# Fitting a nanobody to an M67 family peptidase

How does a protein grip a surface that is both greasy and charged? Our target, an M67 family peptidase from Actinomycetota, presents a helix mixing aromatic rings with acidic and basic side chains, flanked by loops. A binder has to cover those rings while accommodating the charges beside them.

Target sequence: MLDEPDRSRTFRDADVVVLPAEAAAAVVQHARFCFPEEACGLLAADPTGRITMVYCLTNLDRSPVRYTLAPAEHYHAWRHAEARGWELVGVFHSHPRAAPVPSARDVAGALEPRWFHLIVGHVDTAPRLAVHRIVDGRVTSLDLRVEG

Starting nanobody: EVQLVESGGGLVQPGGSLRLSCAASGRTIDTFAMAWFRQAPGQEREFVAGIGPDDDDTLYADSVRGRFTNSRDNSKNTLYLQMNSLRAEDTAVYYCAAARPHVYRNLRDPDAMDYWGQGTLVTVSS

Folding the sequences together gives this model.
Amino acid sequence: MLDEPDRSRTFRDADVVVLPAEAAAAVVQHARFCFPEEACGLLAADPTGRITMVYCLTNLDRSPVRYTLAPAEHYHAWRHAEARGWELVGVFHSHPRAAPVPSARDVAGALEPRWFHLIVGHVDTAPRLAVHRIVDGRVTSLDLRVEG
Amino acid sequence: EVQLVESGGGLVQPGGSLRLSCAASGRTIDTFAMAWFRQAPGQEREFVAGIGPDDDDTLYADSVRGRFTNSRDNSKNTLYLQMNSLRAEDTAVYYCAAARPHVYRNLRDPDAMDYWGQGTLVTVSS
Repeated sequence: MLDEPDRSRTFRDADVVVLPAEAAAAVVQHARFCFPEEACGLLAADPTGRITMVYCLTNLDRSPVRYTLAPAEHYHAWRHAEARGWELVGVFHSHPRAAPVPSARDVAGALEPRWFHLIVGHVDTAPRLAVHRIVDGRVTSLDLRVEG
Repeated sequence: EVQLVESGGGLVQPGGSLRLSCAASGRTIDTFAMAWFRQAPGQEREFVAGIGPDDDDTLYADSVRGRFTNSRDNSKNTLYLQMNSLRAEDTAVYYCAAARPHVYRNLRDPDAMDYWGQGTLVTVSS
């Protein structure tokens, strides 16, 4: 018995994250503002998968080498997204003086396999963005495309 | 580790009221998002009410809005559900659940909860 017909993949599926230019700018600005501490926050998308919001949040750790999203701010970001029919689809943080590659701590803390992880590296010199998926301790680098 | 114990269930007539309690032990719950779910026989667990960390912001399933009130007393490490104007369709086992502060992406989803109580039965019958 055959399953239903396969849906064709679009260019914006699974292996590519499309980030509006305004969202990318907000992430970098927040990373610079928090320097030398790690910045962090969340991203939301509408039902079509289009990124609609960047939530620039407080890092409770106040640390240059780790982050913890402030619980109340995380909750309010979720409520804000839900009220608009959006879904939280990713988390971002910064590496003030390191490449935008997940650390062992980042991998251990990645408890939602469906989220992408956006990292702003080299904030101290020339910020560079990279995006990853982390599933069961395995890191897959995704293509990042900034549009607009 | 957090342990959650529900109490306050029982038999009540339609239109009556009950107050459920969820006592937490092990850690304080003031930074957790907490929720009530319920499960009727043969059904999936369904979301009833939620409350955010460090906040008295609450959300409700449409079926209970205006009748149920969710609240938290951090000094007693306890979550409450005040249930008024009870109806036969409210009959279920009621569960308390908690989500740790590291992920709040869908508090209405039982799979997003880290800790569960064993449940307390509420029966509404004439």

Nothing here has been measured: every structure and every effect on binding is a computed prediction. Numbering runs sequentially along each chain, without an antibody scheme. Each mutant is built on the running best and compared with it, and replacements are always in the binder.

## 1. V103Y and Y104W

We begin in CDR3, where V103 rests on target L111, and Y104 lies against target P71, H74 and Y75, with a backbone hydrogen bond to H74. Our model suggests that V103Y with Y104W enhances recognition of the target, so both are carried forward.

Y103 still meets L111. W104 keeps the hydrogen bond and trades P71 for target W78, while binder R105 gains contact with target R114. Larger rings probably cover more surface, though we cannot divide the credit.

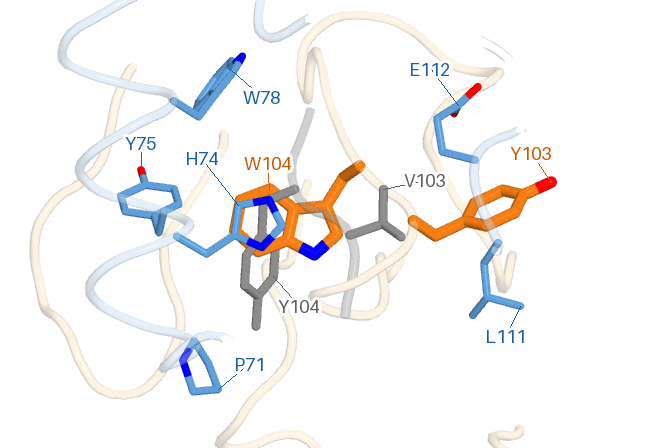
Y104W and V103Y beside target H74, Y75, W78 and L111, with old side chains gray, new ones orange and target residues blue. In every panel, a dashed line is a polar contact in that particular model; the description keeps to bonds found in a majority of the models.

## 2. T31D, A99Q and W104Y

T31 in CDR1 touches target P71, A99 in CDR3 has no steady partner, and W104 spans target H74, Y75 and W78. Consider replacing all three: predicted binding worsens, and the running best stands.

The model cannot place this mutant reliably. Losing the tryptophan's reach is one plausible cause.

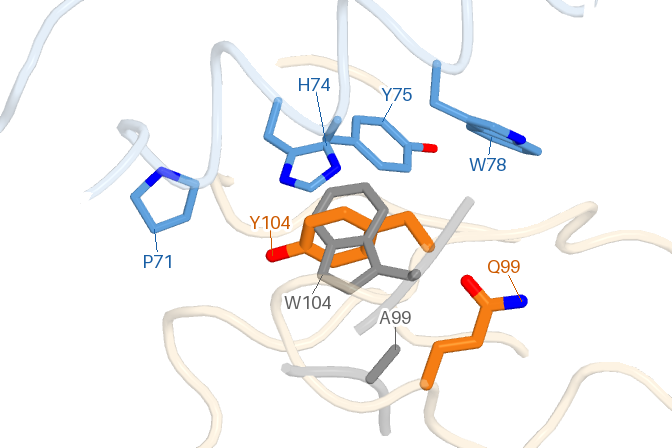
W104Y and A99Q, shown with target P71, H74, Y75 and W78.

## 3. T31L and R108G

T31 sits against target P71, while R108 in CDR3 leans on target W78 and forms a salt bridge with target E82. The variant is annotated as sharply lowering predicted affinity, and we set it aside.

No dependable pose emerges. Glycine supplies neither arginine's charge nor its long chain, which could explain the loss.

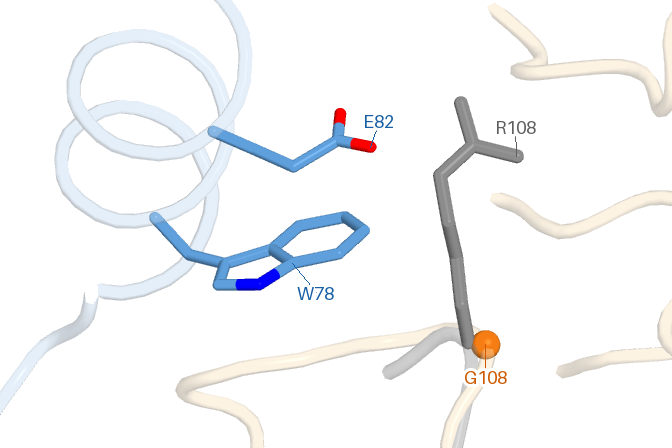
R108G overlaid on the earlier design's pose, near target W78 and E82.

## 4. G52D, D57E and R100Y

In CDR2, G52 grazes target Y75, and D57 hydrogen-bonds to that tyrosine and pairs with target R79. R100 in CDR3 brushes target L111. The binder with these replacements is a far weaker predicted hit than the running best.

Its placement is uncertain. Position 52 may have little room, and glutamate, though still acidic, may overshoot aspartate's partners.

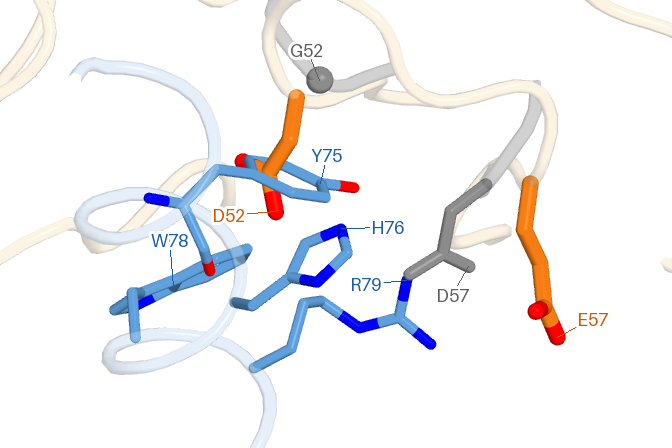
D57E and G52D overlaid on the earlier pose, near target Y75, H76, W78 and R79.

## 5. P53V, H102Y and W104Y

P53 in CDR2 nestles against target P71 and Y75. In CDR3, H102 skims target T68, L69, H74 and L111, and W104 covers the helix aromatics. The entry for this mutant lists its computed effect on binding as strongly unfavorable.

We get no trustworthy complex. Giving up both proline's rigidity and tryptophan's breadth may weaken the hold on target Y75.

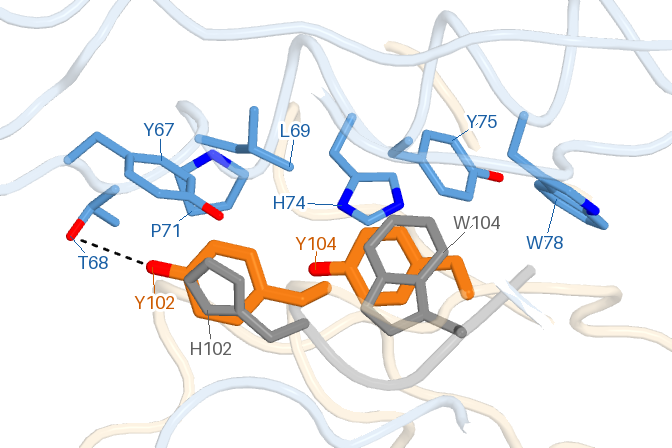
W104Y and H102Y, shown with target T68, L69, H74, Y75 and W78.

## 6. L107I and R108E

L107 in CDR3 lies across target Y75 and W78, and its neighbor R108 pairs with target E82. Our model estimates that these replacements greatly diminish binding.

The pose is unresolved. Charge reversal would set an acid against E82, a likely penalty, although isoleucine's different branching could also matter.

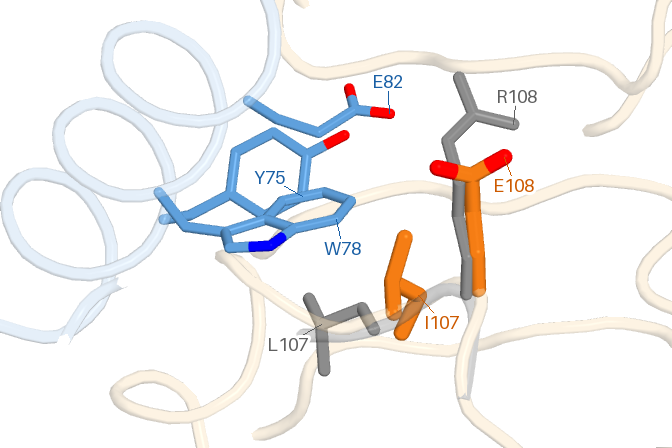
R108E and L107I overlaid on the earlier pose, near target Y75, W78 and E82.

## 7. D57Y, L59Y and W104S

D57 engages target Y75 and R79, L59 in CDR2 rests on target W78 and R79, and W104 also meets W78. Our model suggests that this combination severely hinders recognition.

It finds no convincing arrangement. Removing a salt bridge and a large ring together probably costs too much, so we learn little about L59Y itself.

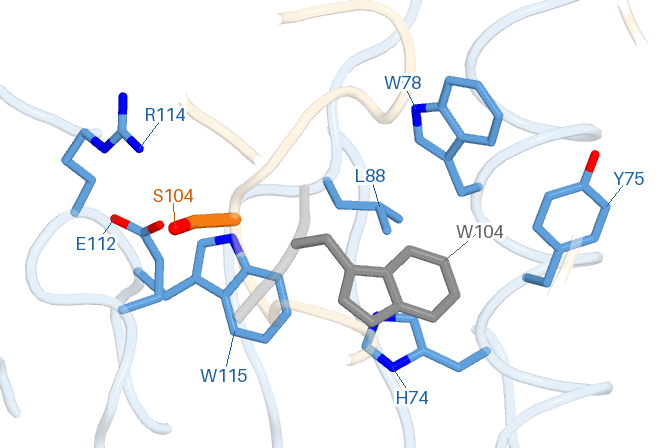
W104S overlaid on the earlier pose, with target residues including H74, Y75 and W78.

## 8. P53Y and N106V

P53 contacts target P71 and Y75, while N106 in CDR3 just reaches target W78. Consider tyrosine and valine here, which leave predicted binding much worse.

The binder has no well-defined position. Tyrosine may be too bulky for the proline's niche, but valine's part is unknown.

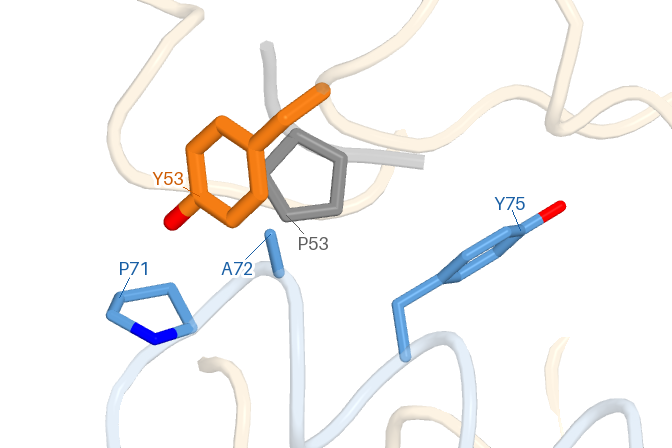
P53Y overlaid on the earlier pose, near target P71, A72 and Y75.

## 9. T31D, F32Y and A112G

T31 touches target P71, whereas binder F32 in CDR1 and A112 in CDR3 make no lasting target contact. This variant is annotated as strongly enhancing predicted affinity and becomes the running best.

D31 still meets P71, Y32 and G112 remain without partners, and binder H102 settles against target L69. These contacts hardly explain so large a gain; altered loop shape is one guess. Notice that T31D also appears in mutant 2, where different companions bring the opposite result.

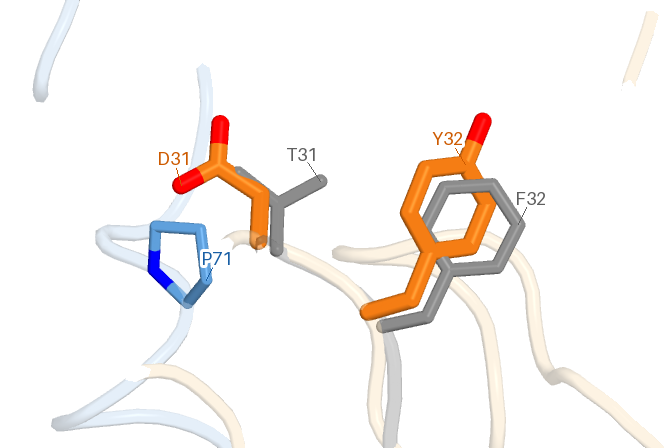
T31D and F32Y, shown with target P71.

## 10. G52L, Y103W and L107R

G52 lies just by target Y75, Y103 rests on target G109 and L111, and L107 covers target Y75 and W78. The binder with these replacements is predicted to be a much weaker hit than the running best.

Its docking is unreliable. Every side chain grows, so crowding is plausible, and arginine brings positive charge toward target R79.

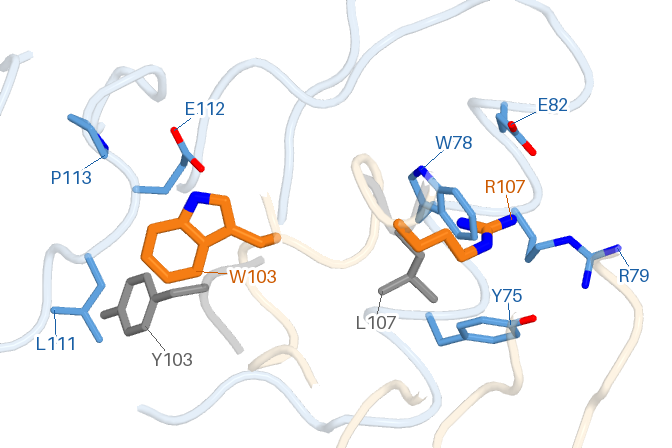
Y103W and L107R overlaid on the earlier pose, near target Y75, W78, R79 and L111.

## 11. P53E, L59T and R100Q

P53 now fits against target P71, A72 and Y75, L59 against target W78 and R79, and R100 against target L111. The entry for this mutant lists a heavily unfavorable predicted effect.

No credible pose is found. Polar groups at 53 and 59 probably suit these nonpolar contacts poorly.

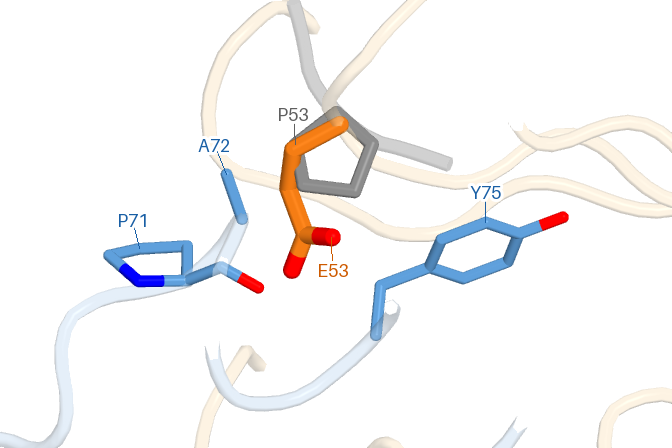
P53E overlaid on the earlier pose, near target P71, A72 and Y75.

## 12. D31T, R100H and W104Y

D31 meets target P71, R100 meets target L111, and W104 spans target H74, Y75 and W78. Our model estimates that these replacements diminish binding substantially.

T31 only grazes P71, while H100 retains L111. Y104 keeps H74 and reaches P71, but gives up Y75 and W78. Binder H102 loses target L69, R105 loses target R114 and a salt bridge to target E87, and R108 approaches the like charge of target R79. The smaller ring may contribute to this wider loosening.

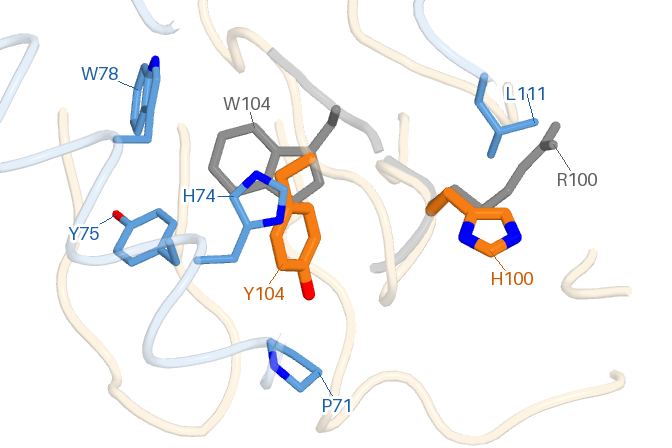
W104Y and R100H, shown with target P71, H74, Y75, W78 and L111.

## 13. T58V and W104V

T58 in CDR2 lightly touches target Y75 and R79, and W104 lies along the helix aromatics. Our model suggests that two valines here greatly hinder recognition.

V58 has no steady partner. V104 keeps Y75, W78 and the backbone bond to target H74, but no longer nestles against that histidine. Binder H102 and Y103 trade some contacts for new hydrogen bonds, while D57 loses its backbone bond to Y75. Valine probably fills the site less well, even with similar neighbors.

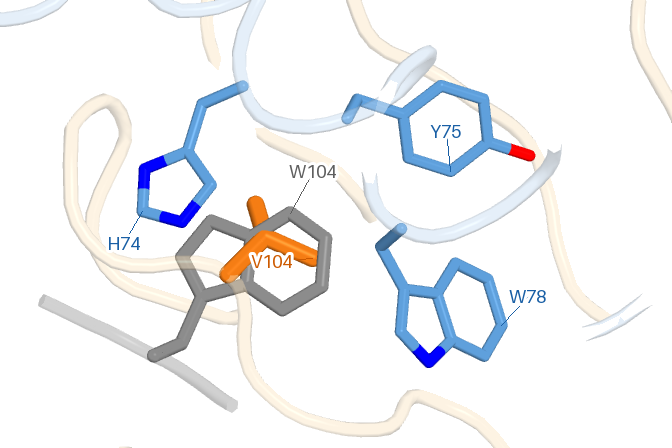
W104V, shown with target H74, Y75 and W78.

## 14. G50Q, T58N and Y103M

G50 in CDR2 has no regular partner, T58 brushes target Y75 and R79, and Y103 sits on target G109 and L111. Consider changing all three, which makes modelled binding far worse.

Q50 gains a hydrogen bond to Y75, but N58 merely skims R79, and M103 only grazes target H74 and L111. Binder W104 loses target W78 and its bond to H74. The new bond apparently cannot compensate for a looser CDR3.

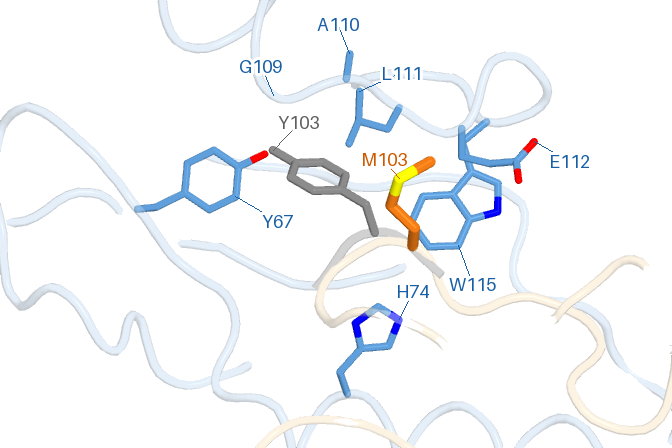
Y103M, shown with target Y67, H74, G109, L111 and W115.

## 15. P53L and D55L

P53 contacts target P71, A72 and Y75, and D55 in CDR2 hydrogen-bonds to target H76. The variant is annotated as markedly lowering computed affinity.

The model settles on no clear complex. Leucine offers neither proline's backbone constraint nor aspartate's hydrogen bond, and either loss could matter.

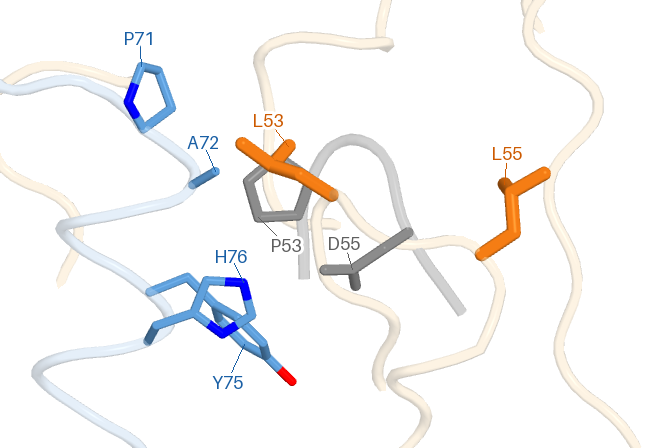
P53L and D55L overlaid on the earlier pose, near target P71, A72, Y75 and H76.

## 16. D56S, L59F and N106T

D56 in CDR2 has no stable contact, L59 rests on target W78 and R79, and N106 brushes W78. The binder with these replacements is a stronger predicted hit than the running best, and we keep them.

S56 remains unengaged, F59 adds target Y75, and T106 sits more firmly on W78. Binder T58, R100 and H102 also gain interactions with target R79, L111 and H74, respectively. Fuller coverage of the aromatics is a reasonable explanation, though no replacement is isolated.

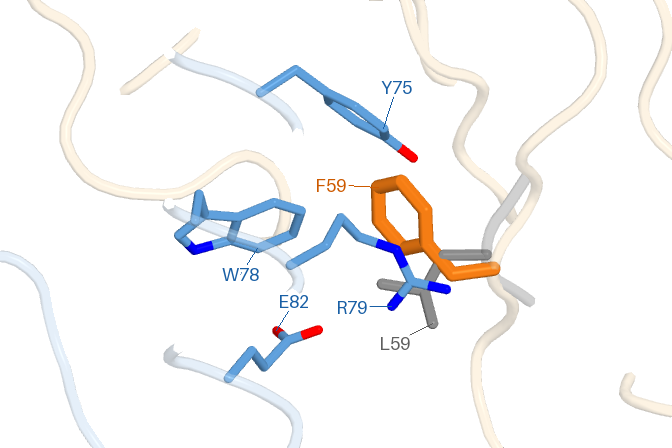
L59F, shown with target Y75, W78, R79 and E82.

## What this target wants

The overall best combines mutants 1, 9 and 16, and is predicted to bind far better than the start, with a confidently modelled interface.

Final nanobody: EVQLVESGGGLVQPGGSLRLSCAASGRTIDDYAMAWFRQAPGQEREFVAGIGPDDSDTFYADSVRGRFTNSRDNSKNTLYLQMNSLRAEDTAVYYCAAARPHYWRTLRDPDGMDYWGQGTLVTVSS

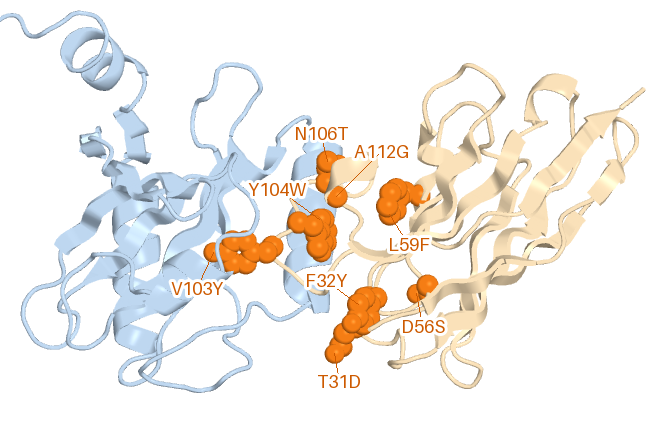
The final complex, with the target pale blue, the binder pale orange and side chains that differ from the start as orange spheres.

The predictions favor broad, fitted coverage of target H74, Y75 and W78, supplied by binder W104, F59 and L107, with T106 alongside. They favor tyrosine at binder position 103, which in the final model hydrogen-bonds to target Y67 and H74 and lies among target V91, G109, A110, L111, W115 and H117. Around this core they favor complementary charges: binder D57 facing target R79, and binder R108 facing target E82. Binder R100 also holds on to target L111.

They also favor keeping the binder's compact G52 and P53, and retaining D31, Y32 and G112 as a set, whose benefit remains unexplained. The changes to avoid appear to be shrinking position 104, removing the charges at 57 or 108, and crowding 52 or 53. Because replacements always come in groups, these are inferences about individual positions, and whether any of these designs really binds is unknown.